Q: What is the target, and where is its site?

A: It is a DUF952 domain-containing protein from Neorhodopirellula lusitana. The site spans helices and neighboring strands, mixing hydrophobic and charged side chains.

Q: The target sequence is MPAATICKIITHPELEQAIRTGSFAGSTLDQADGFLHFSTEAQVAGTLAAHYAGATDLWLIRVRTQVLGDDLRWEKSRDGSLFPHLYGTLLTRKVDCIEPIDAQP

The starting binder, a nanobody, is DVQLVESGGGLVHPGGSLRLSCAASGRTSGILFMGWFRQAPGKDREFVAAIFWSGGSIYYADSVQGRFTISRDNDKNSVYLQMNSLKPEDTAVYYCAAVALRGGLIPIKNLFYWGRGTQVTVSS

The two are predicted to dock like this:
Amino acid sequence: MPAATICKIITHPELEQAIRTGSFAGSTLDQADGFLHFSTEAQVAGTLAAHYAGATDLWLIRVRTQVLGDDLRWEKSRDGSLFPHLYGTLLTRKVDCIEPIDAQP
Amino acid sequence: DVQLVESGGGLVHPGGSLRLSCAASGRTSGILFMGWFRQAPGKDREFVAAIFWSGGSIYYADSVQGRFTISRDNDKNSVYLQMNSLKPEDTAVYYCAAVALRGGLIPIKNLFYWGRGTQVTVSS
């Protein structure tokens, strides 16, 4: 069953931009792919290990899927697992909560 | 809980200058940034300038770049906005804003703190 809350790891500059502009522009990869990459709660640790190893100044934002509408799609990655992708704008005010995180070993 | 107190607004002729101040008090240990937004009559609130505590990054809206300067007090949780070459379109209520993070999950609505605002009027 699709998760009720999805997560995104963001960097300090990405958080700064979202606060300043009122919306999340996404990472360079998100912009190249044309959608925002999210994770389920269970997928966060794998994403941290694969893409953010040793990084500091990271934040985890949480968004309830019910506020995202039809722009949210669940699509397979290389390993066959479904990941949540948002084909639209994420307004900062729609984020449910945020917490600082580290990717330290 | 962060409290923000603004000062320095007023009436000024075009081309003039004003300096806004904002002091943060209360639980200030988790402040990520402080800055300024403004709201003109009939318009949405818009970003003006911010200074981020980590790394000291400074950002300006395009409309004020080169005319406004944000700075902070080294020993206090205070920011200043020096506004030069003021134009009638700068007329607005200016709000001090702070974003603060604490440990644990923080609802986004509790991330932002706002002052009561100070009026800036630029007219001939």

How should I read the results?

A: Structures and outcomes alike come from a model, so they are plausible but unconfirmed by measurement. Numbering is sequential along each chain. Each variant builds on the running best and is compared with it.

Q: Take Gly55Ser in CDR2 and Ile108Val in CDR3. Gly55 has no steady contact; Ile108 touches target Val95 and shares a backbone hydrogen bond with target Asp96.

A: The pair is predicted to boost binding greatly and becomes the running best. Ser55 hydrogen-bonds to target Glu16, while Val108 nestles against target Thr92, Arg93, Val95, Cys97 and Ile98. A hydroxyl suits a carboxylate, and valine may seat more snugly; either could explain the gain.

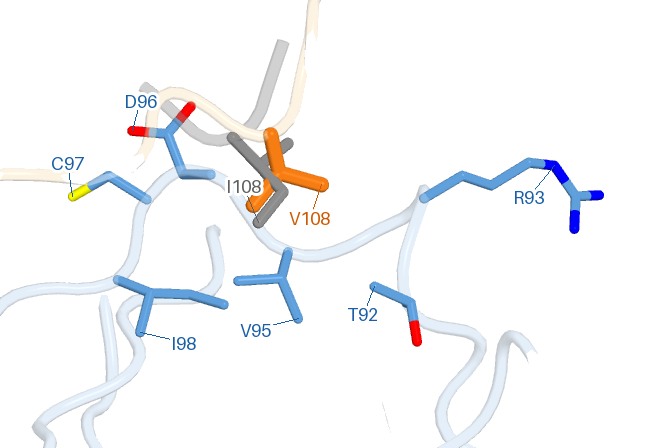
Ile108Val beside target Thr92, Arg93 and Val95 through Ile98, with the old side chain gray, the new orange and the target blue. These views use one predicted model apiece and draw its polar contacts as dashes; the text counts only contacts that most of the models share.

Q: What about Leu32Phe in CDR1 with Pro107Tyr in CDR3? Leu32 rests on target Trp59, and Pro107 grazes target Asp96.

A: Predicted affinity falls. Phe32 adds target His12, Leu15 and Ile19, but Tyr107 gains nothing, and CDR3 loses contacts with target Ile19 and Cys97. Those losses may outweigh the ring's gains.

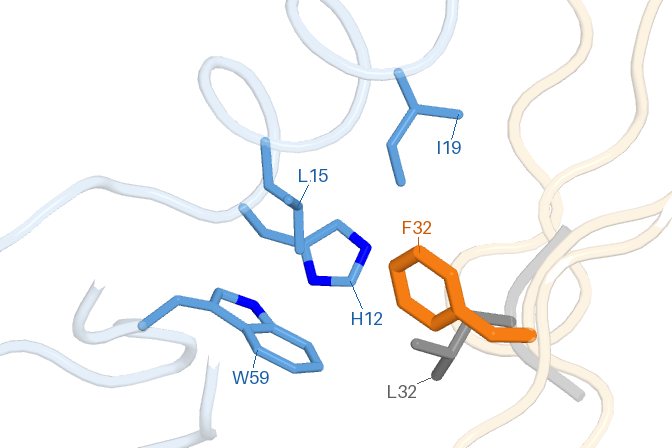
Leu32Phe beside target His12, Leu15, Ile19 and Trp59.

Q: And Gly104Lys with Leu111Val? In CDR3, Gly104 brushes target Glu99 and Pro100, and Leu111 brushes target Thr92.

A: This variant badly underperforms in silico, with no reliable placement on the target. Such light contacts explain little; the loop may depend on glycine's flexibility or leucine's bulk.

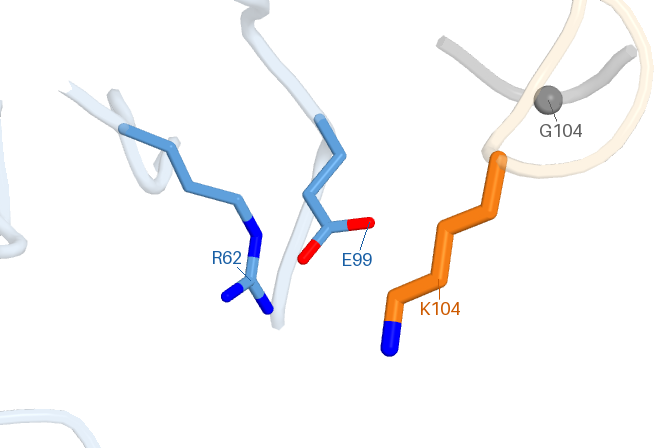
Gly104Lys overlaid on the earlier pose, near target Arg62 and Glu99.

Q: How do Ser57Tyr, Ile106Val and Leu111Gln fare? Ser57 in CDR2 skims target Glu16, and Leu111 skims target Thr92. Ile106 meets target Ile98 through packing and a backbone hydrogen bond.

A: They are predicted to impair binding severely, and the pose becomes uncertain. Crowding at 57 or lost hydrophobic bulk in CDR3 could be responsible.

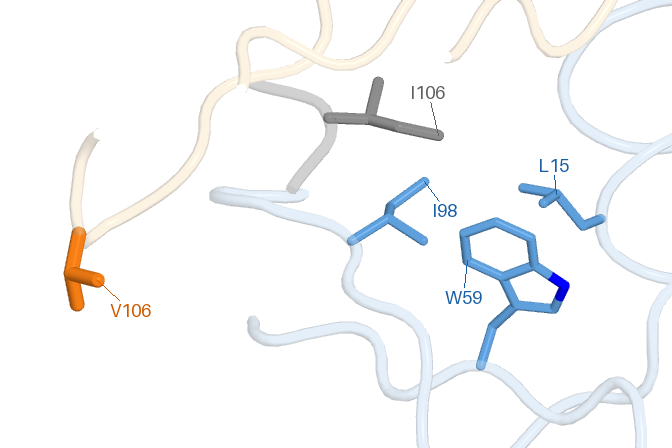
Ile106Val overlaid on the earlier pose, near target Leu15, Trp59 and Ile98.

Q: What of Leu105Ile with Pro107Tyr? Leu105 in CDR3 lies against target Cys97 and Glu99; Pro107 grazes target Asp96.

A: The combination is predicted to be helpful and becomes the running best. Ile105 keeps only target Cys97, Tyr107 brushes target Asp96 and Cys97, and binder Leu101 regains target Trp59. These contacts hardly explain the gain, though branched isoleucine may favor an extended backbone alongside the target's strand.

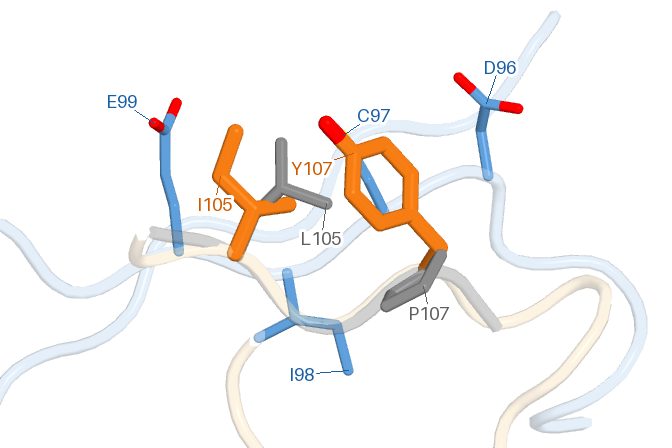
Leu105Ile and Pro107Tyr along target Asp96 through Glu99.

Q: Suppose Leu32Phe comes with Gly30Ser and Ala100Val. Leu32 touches target Trp59; Gly30 in CDR1 and Ala100 in CDR3 have no steady partners.

A: This variant outperforms in silico and takes over as the running best. Phe32 spans target His12, Leu15, Ile19 and Trp59, a largely hydrophobic patch that plausibly suits a flat ring. Ser30 and Val100 stay off the target. Since Leu32Phe also appears in an unfavorable pair, its value may depend on the surrounding loops.

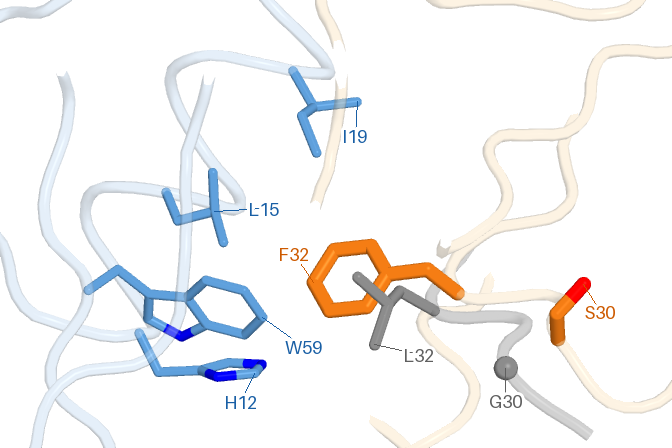
Leu32Phe and Gly30Ser, with target His12, Leu15, Ile19 and Trp59.

Q: What about Phe33Ala with Val108Ile? Phe33 in CDR1 touches target Ile19. Val108 now contacts target Arg93, Val95, Asp96 and Ile98, with a backbone hydrogen bond to Asp96.

A: The pair is predicted to be harmless but no better, so the running best stands. Ala33 loses its contact, while Ile108 keeps valine's partners and adds target Thr92. Phe33 may be dispensable because other binder rings cover target Ile19.

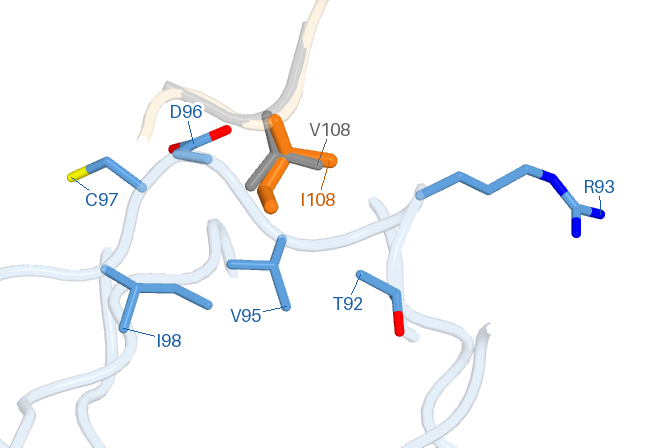
Val108Ile beside target Thr92, Arg93 and Val95 through Ile98.

Q: And Phe32Trp with Val99Ser? Phe32 covers its patch around target Trp59, while Val99 in CDR3 grazes target Ile19.

A: These are predicted to diminish binding sharply. Trp32 keeps target Leu15 and Ile19 but loses His12 and Trp59, and Ser99 has no steady contact. The larger ring may fit poorly, or serine may weaken the loop's support.

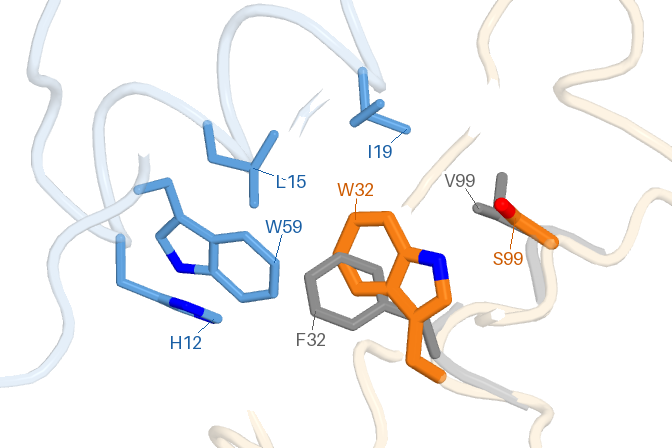
Phe32Trp and Val99Ser, with target His12, Leu15, Ile19 and Trp59.

Q: What if Val108Ile accompanies Lys109Ala? Val108 sits between target Arg93 and Ile98; Lys109 has no steady contact.

A: That is predicted to be harmful. Ile108 keeps the backbone bond and adds target Thr92, but stops packing against target Asp96 and Ile98. Ala109 stays clear. Since isoleucine is tolerated alongside Phe33Ala, losing the lysine may matter indirectly.

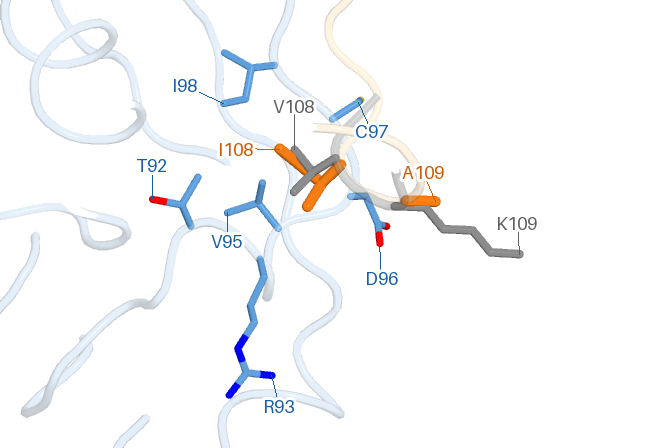
Val108Ile and Lys109Ala, with target Thr92, Arg93 and Val95 through Ile98.

Q: How about Ser30Gly and Tyr107Ile? Ser30 is off the interface, and Tyr107 leans on target Cys97.

A: Predicted affinity drops. Gly30 makes no steady contact, Ile107 only skims target Asp96 and Cys97, and binder Ile106 loses target Leu15. A ring may cover the strand better, or glycine may loosen CDR1.

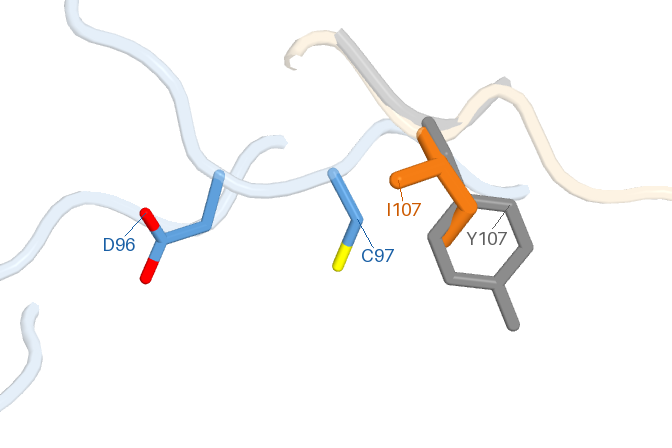
Tyr107Ile beside target Asp96 and Cys97.

Q: Consider Phe32Ile, Gly104Ile and Val108Tyr. Phe32 covers its hydrophobic patch, Gly104 brushes target Trp59 and Pro100, and Val108 sits between target Arg93 and Ile98.

A: The variant is predicted to be very harmful, leaving no dependable pose. Removing a ring, restricting a glycine or crowding valine's niche could each be the cause.

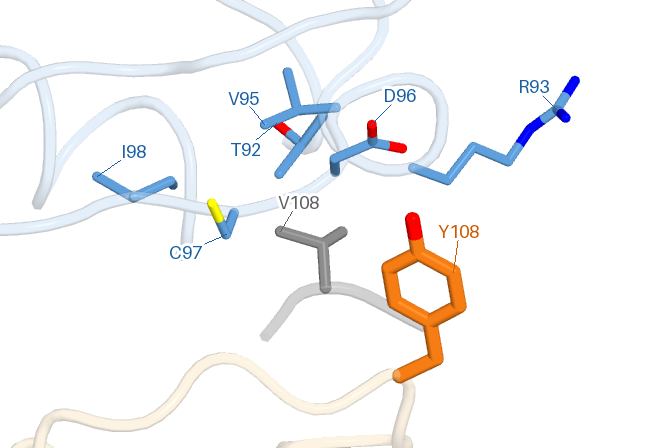
Val108Tyr overlaid on the earlier pose, near target Thr92, Arg93 and Val95 through Ile98.

Q: What do Phe32Tyr and Ile106Ser do? Phe32 touches target His12, Leu15, Ile19 and Trp59. Ile106 contacts target Leu15 and pairs its backbone with target Ile98.

A: Predicted affinity falls steeply, and the binder shifts. Tyr32 hydrogen-bonds to target His12 and keeps Trp59, but leaves Leu15 and Ile19. Ser106 loses both contacts. One new polar bond apparently cannot replace hydrophobic packing and strand pairing.

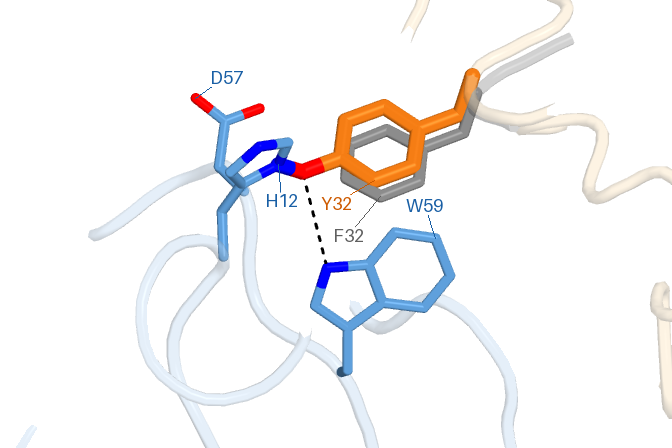
Phe32Tyr near target His12, Asp57 and Trp59, with the old binder overlaid on the new pose.

Q: And Phe32Arg with Phe52Met? Phe32 occupies that same patch; Phe52 in CDR2 rests on target Glu16 and Ile19.

A: They are predicted to impair binding heavily, and the model finds no convincing pose. Two rings leave the helix around target Ile19, and arginine's charge probably suits that patch poorly.

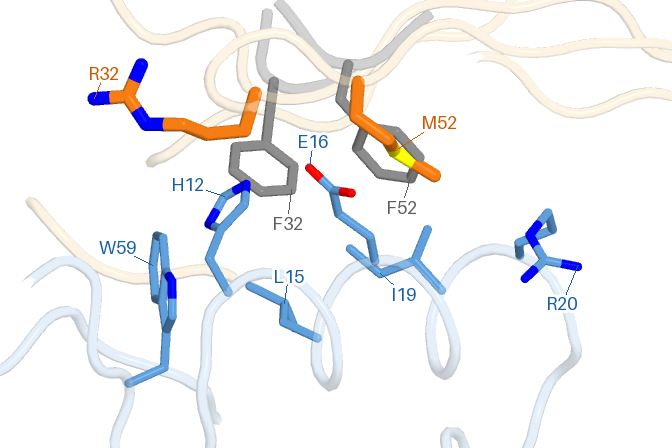
Phe32Arg and Phe52Met near target His12, Leu15, Glu16, Ile19, Arg20 and Trp59.

Q: What about Tyr59Ser with Tyr107Phe? Tyr59 in CDR2 lies against target Glu16 and Arg20, hydrogen-bonding to Glu16. Tyr107 touches target Cys97.

A: The pair underperforms in silico. Ser59 hydrogen-bonds to target Arg20, binder Ser57 bonds to target Glu16, and Phe107 keeps target Cys97. The likelier cost is the lost ring at 59, which covers the carbon stems of both charged side chains.

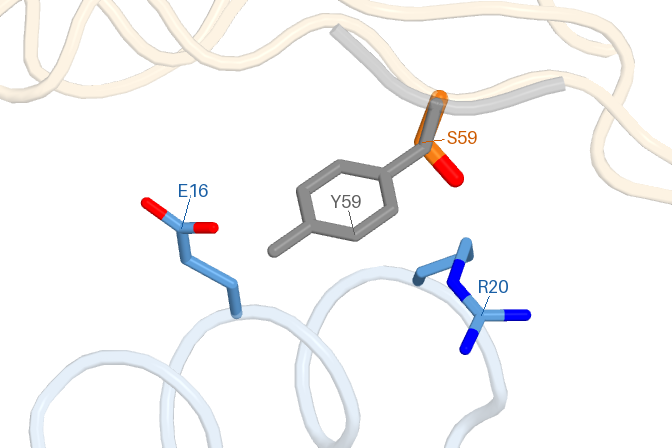
Tyr59Ser beside target Glu16 and Arg20.

Q: How does Phe33Ala fare with Trp53Phe? Phe33 touches target Ile19; Trp53 in CDR2 has no steady contact.

A: This is predicted to improve binding and becomes the running best. Neither new residue holds the target, but binder Ile105 gains target Cys97 and binder Val108 gains target Thr92. Less bulk may let the loops settle, though the contacts leave the cause unclear.

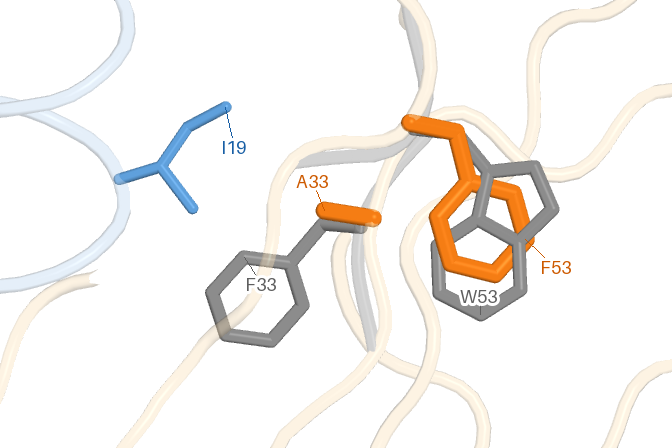
Phe33Ala and Trp53Phe, with target Ile19.

Q: And Phe32Leu with Phe112Tyr? Phe32 spans target His12, Leu15, Ile19 and Trp59, while Phe112 in CDR3 touches target Ile19.

A: Predicted affinity falls a long way. Tyr112 keeps its packing and hydrogen-bonds to the backbone of target Ile19, but Leu32 merely grazes target His12 and Leu15. Underfilling that patch is the likely cost.

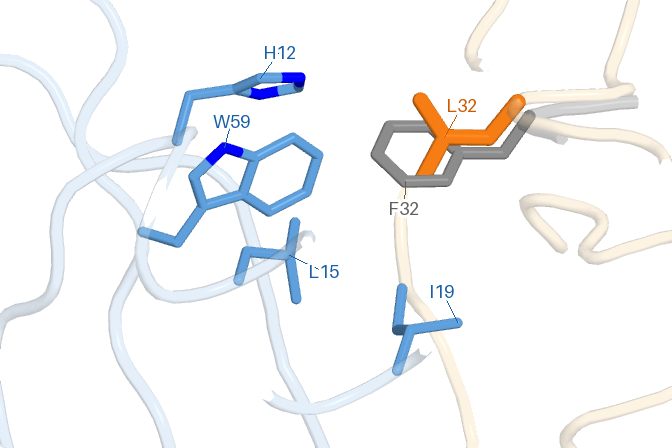
Phe32Leu beside target His12, Leu15, Ile19 and Trp59.

Q: What of Tyr59Pro, Leu101Phe and Tyr107Ser? Tyr59 holds target Glu16 and Arg20, Leu101 brushes target Trp59, and Tyr107 touches target Cys97.

A: They are predicted to diminish binding drastically, with no trustworthy pose. Two contacting rings disappear, and proline may distort the binder's strand, but no mutation can be singled out.

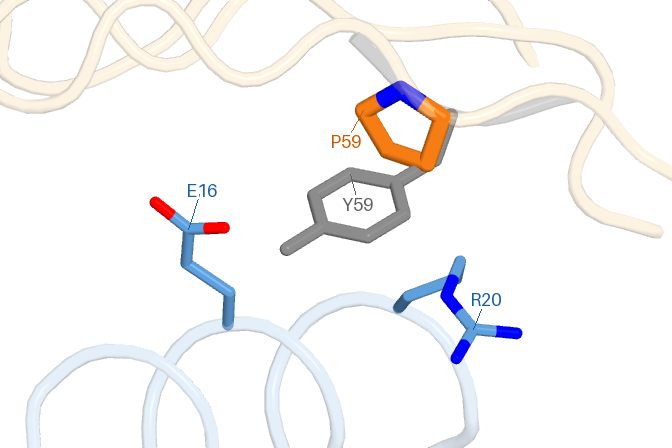
Tyr59Pro near target Glu16 and Arg20.

Q: How about Phe52Leu with Ser55Gln? Phe52 lies on target Glu16 and Ile19, and Ser55 hydrogen-bonds to that glutamate.

A: The variant strongly underperforms in silico and cannot be placed reliably. Leucine lacks the flat face, and glutamine may be too long for serine's bond.

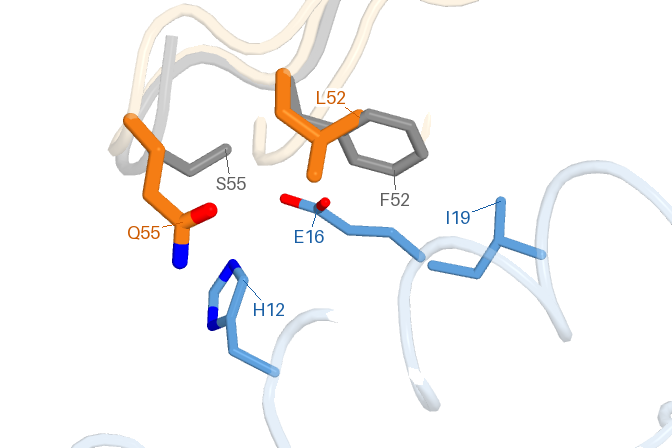
Phe52Leu and Ser55Gln overlaid on the earlier pose, near target His12, Glu16 and Ile19.

Q: And Phe52Tyr, Tyr59Lys and Ile106Trp? Phe52 touches target Glu16 and Ile19, Tyr59 holds target Glu16 and Arg20, and Ile106 meets target Leu15 and the backbone of Ile98.

A: These are predicted to be highly harmful, leaving the pose unresolved. Tryptophan may overfill its space, lysine may repel target Arg20, or the added hydroxyl may not fit.

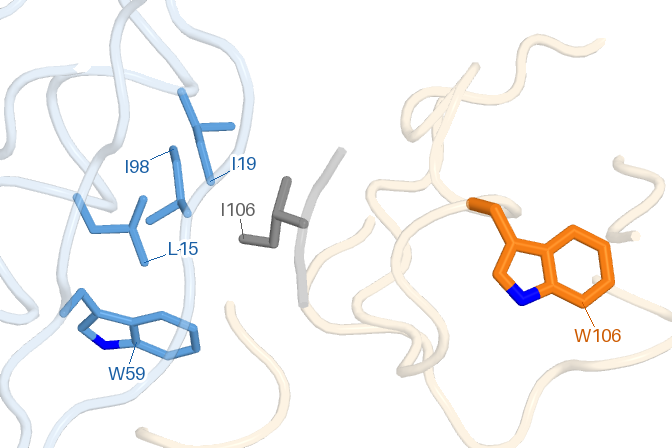
Ile106Trp overlaid on the earlier pose, near target Leu15, Ile19, Trp59 and Ile98.

Q: Which design is best overall?

A: The one carrying Gly30Ser, Leu32Phe, Phe33Ala, Trp53Phe, Gly55Ser, Ala100Val, Leu105Ile, Pro107Tyr and Ile108Val. It far outperforms the start in silico, with a confidently modelled interface.

Its sequence is DVQLVESGGGLVHPGGSLRLSCAASGRTSSIFAMGWFRQAPGKDREFVAAIFFSSGSIYYADSVQGRFTISRDNDKNSVYLQMNSLKPEDTAVYYCAAVVLRGGIIYVKNLFYWGRGTQVTVSS

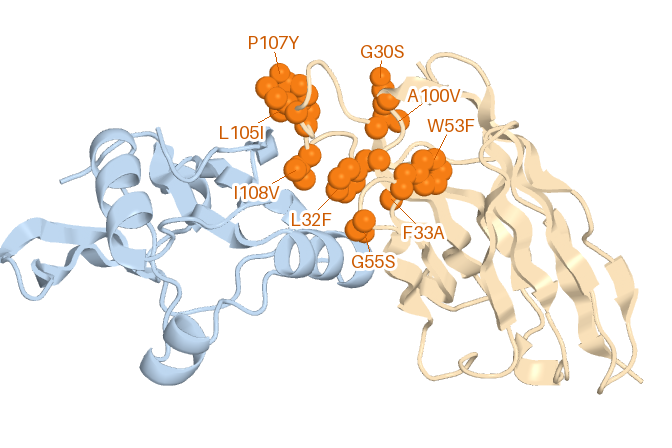
The final complex, target pale blue and binder pale orange, with side chains that differ from the start as orange spheres.

Q: What does this target want from a binder?

A: The predictions favor phenylalanine at binder 32 against target His12, Leu15, Ile19 and Trp59, with binder Phe52 and Phe112 also covering target Ile19. They favor hydroxyls from binder Ser55, Ser57 and Tyr59 around target Glu16, and the rings of binder Tyr59 and framework Phe47 against target Arg20.

Along the target's strand, they favor branched hydrophobic residues at binder 105, 106 and 108, plus tyrosine at 107. Binder Ile106 and Val108 make backbone hydrogen bonds to target Ile98 and Asp96, respectively.

They disfavor replacing binder Phe32, Phe52, Tyr59, Gly104, Ile106 or Leu111, or putting a large ring at 108. Every variant combines mutations, so these individual preferences remain inferences.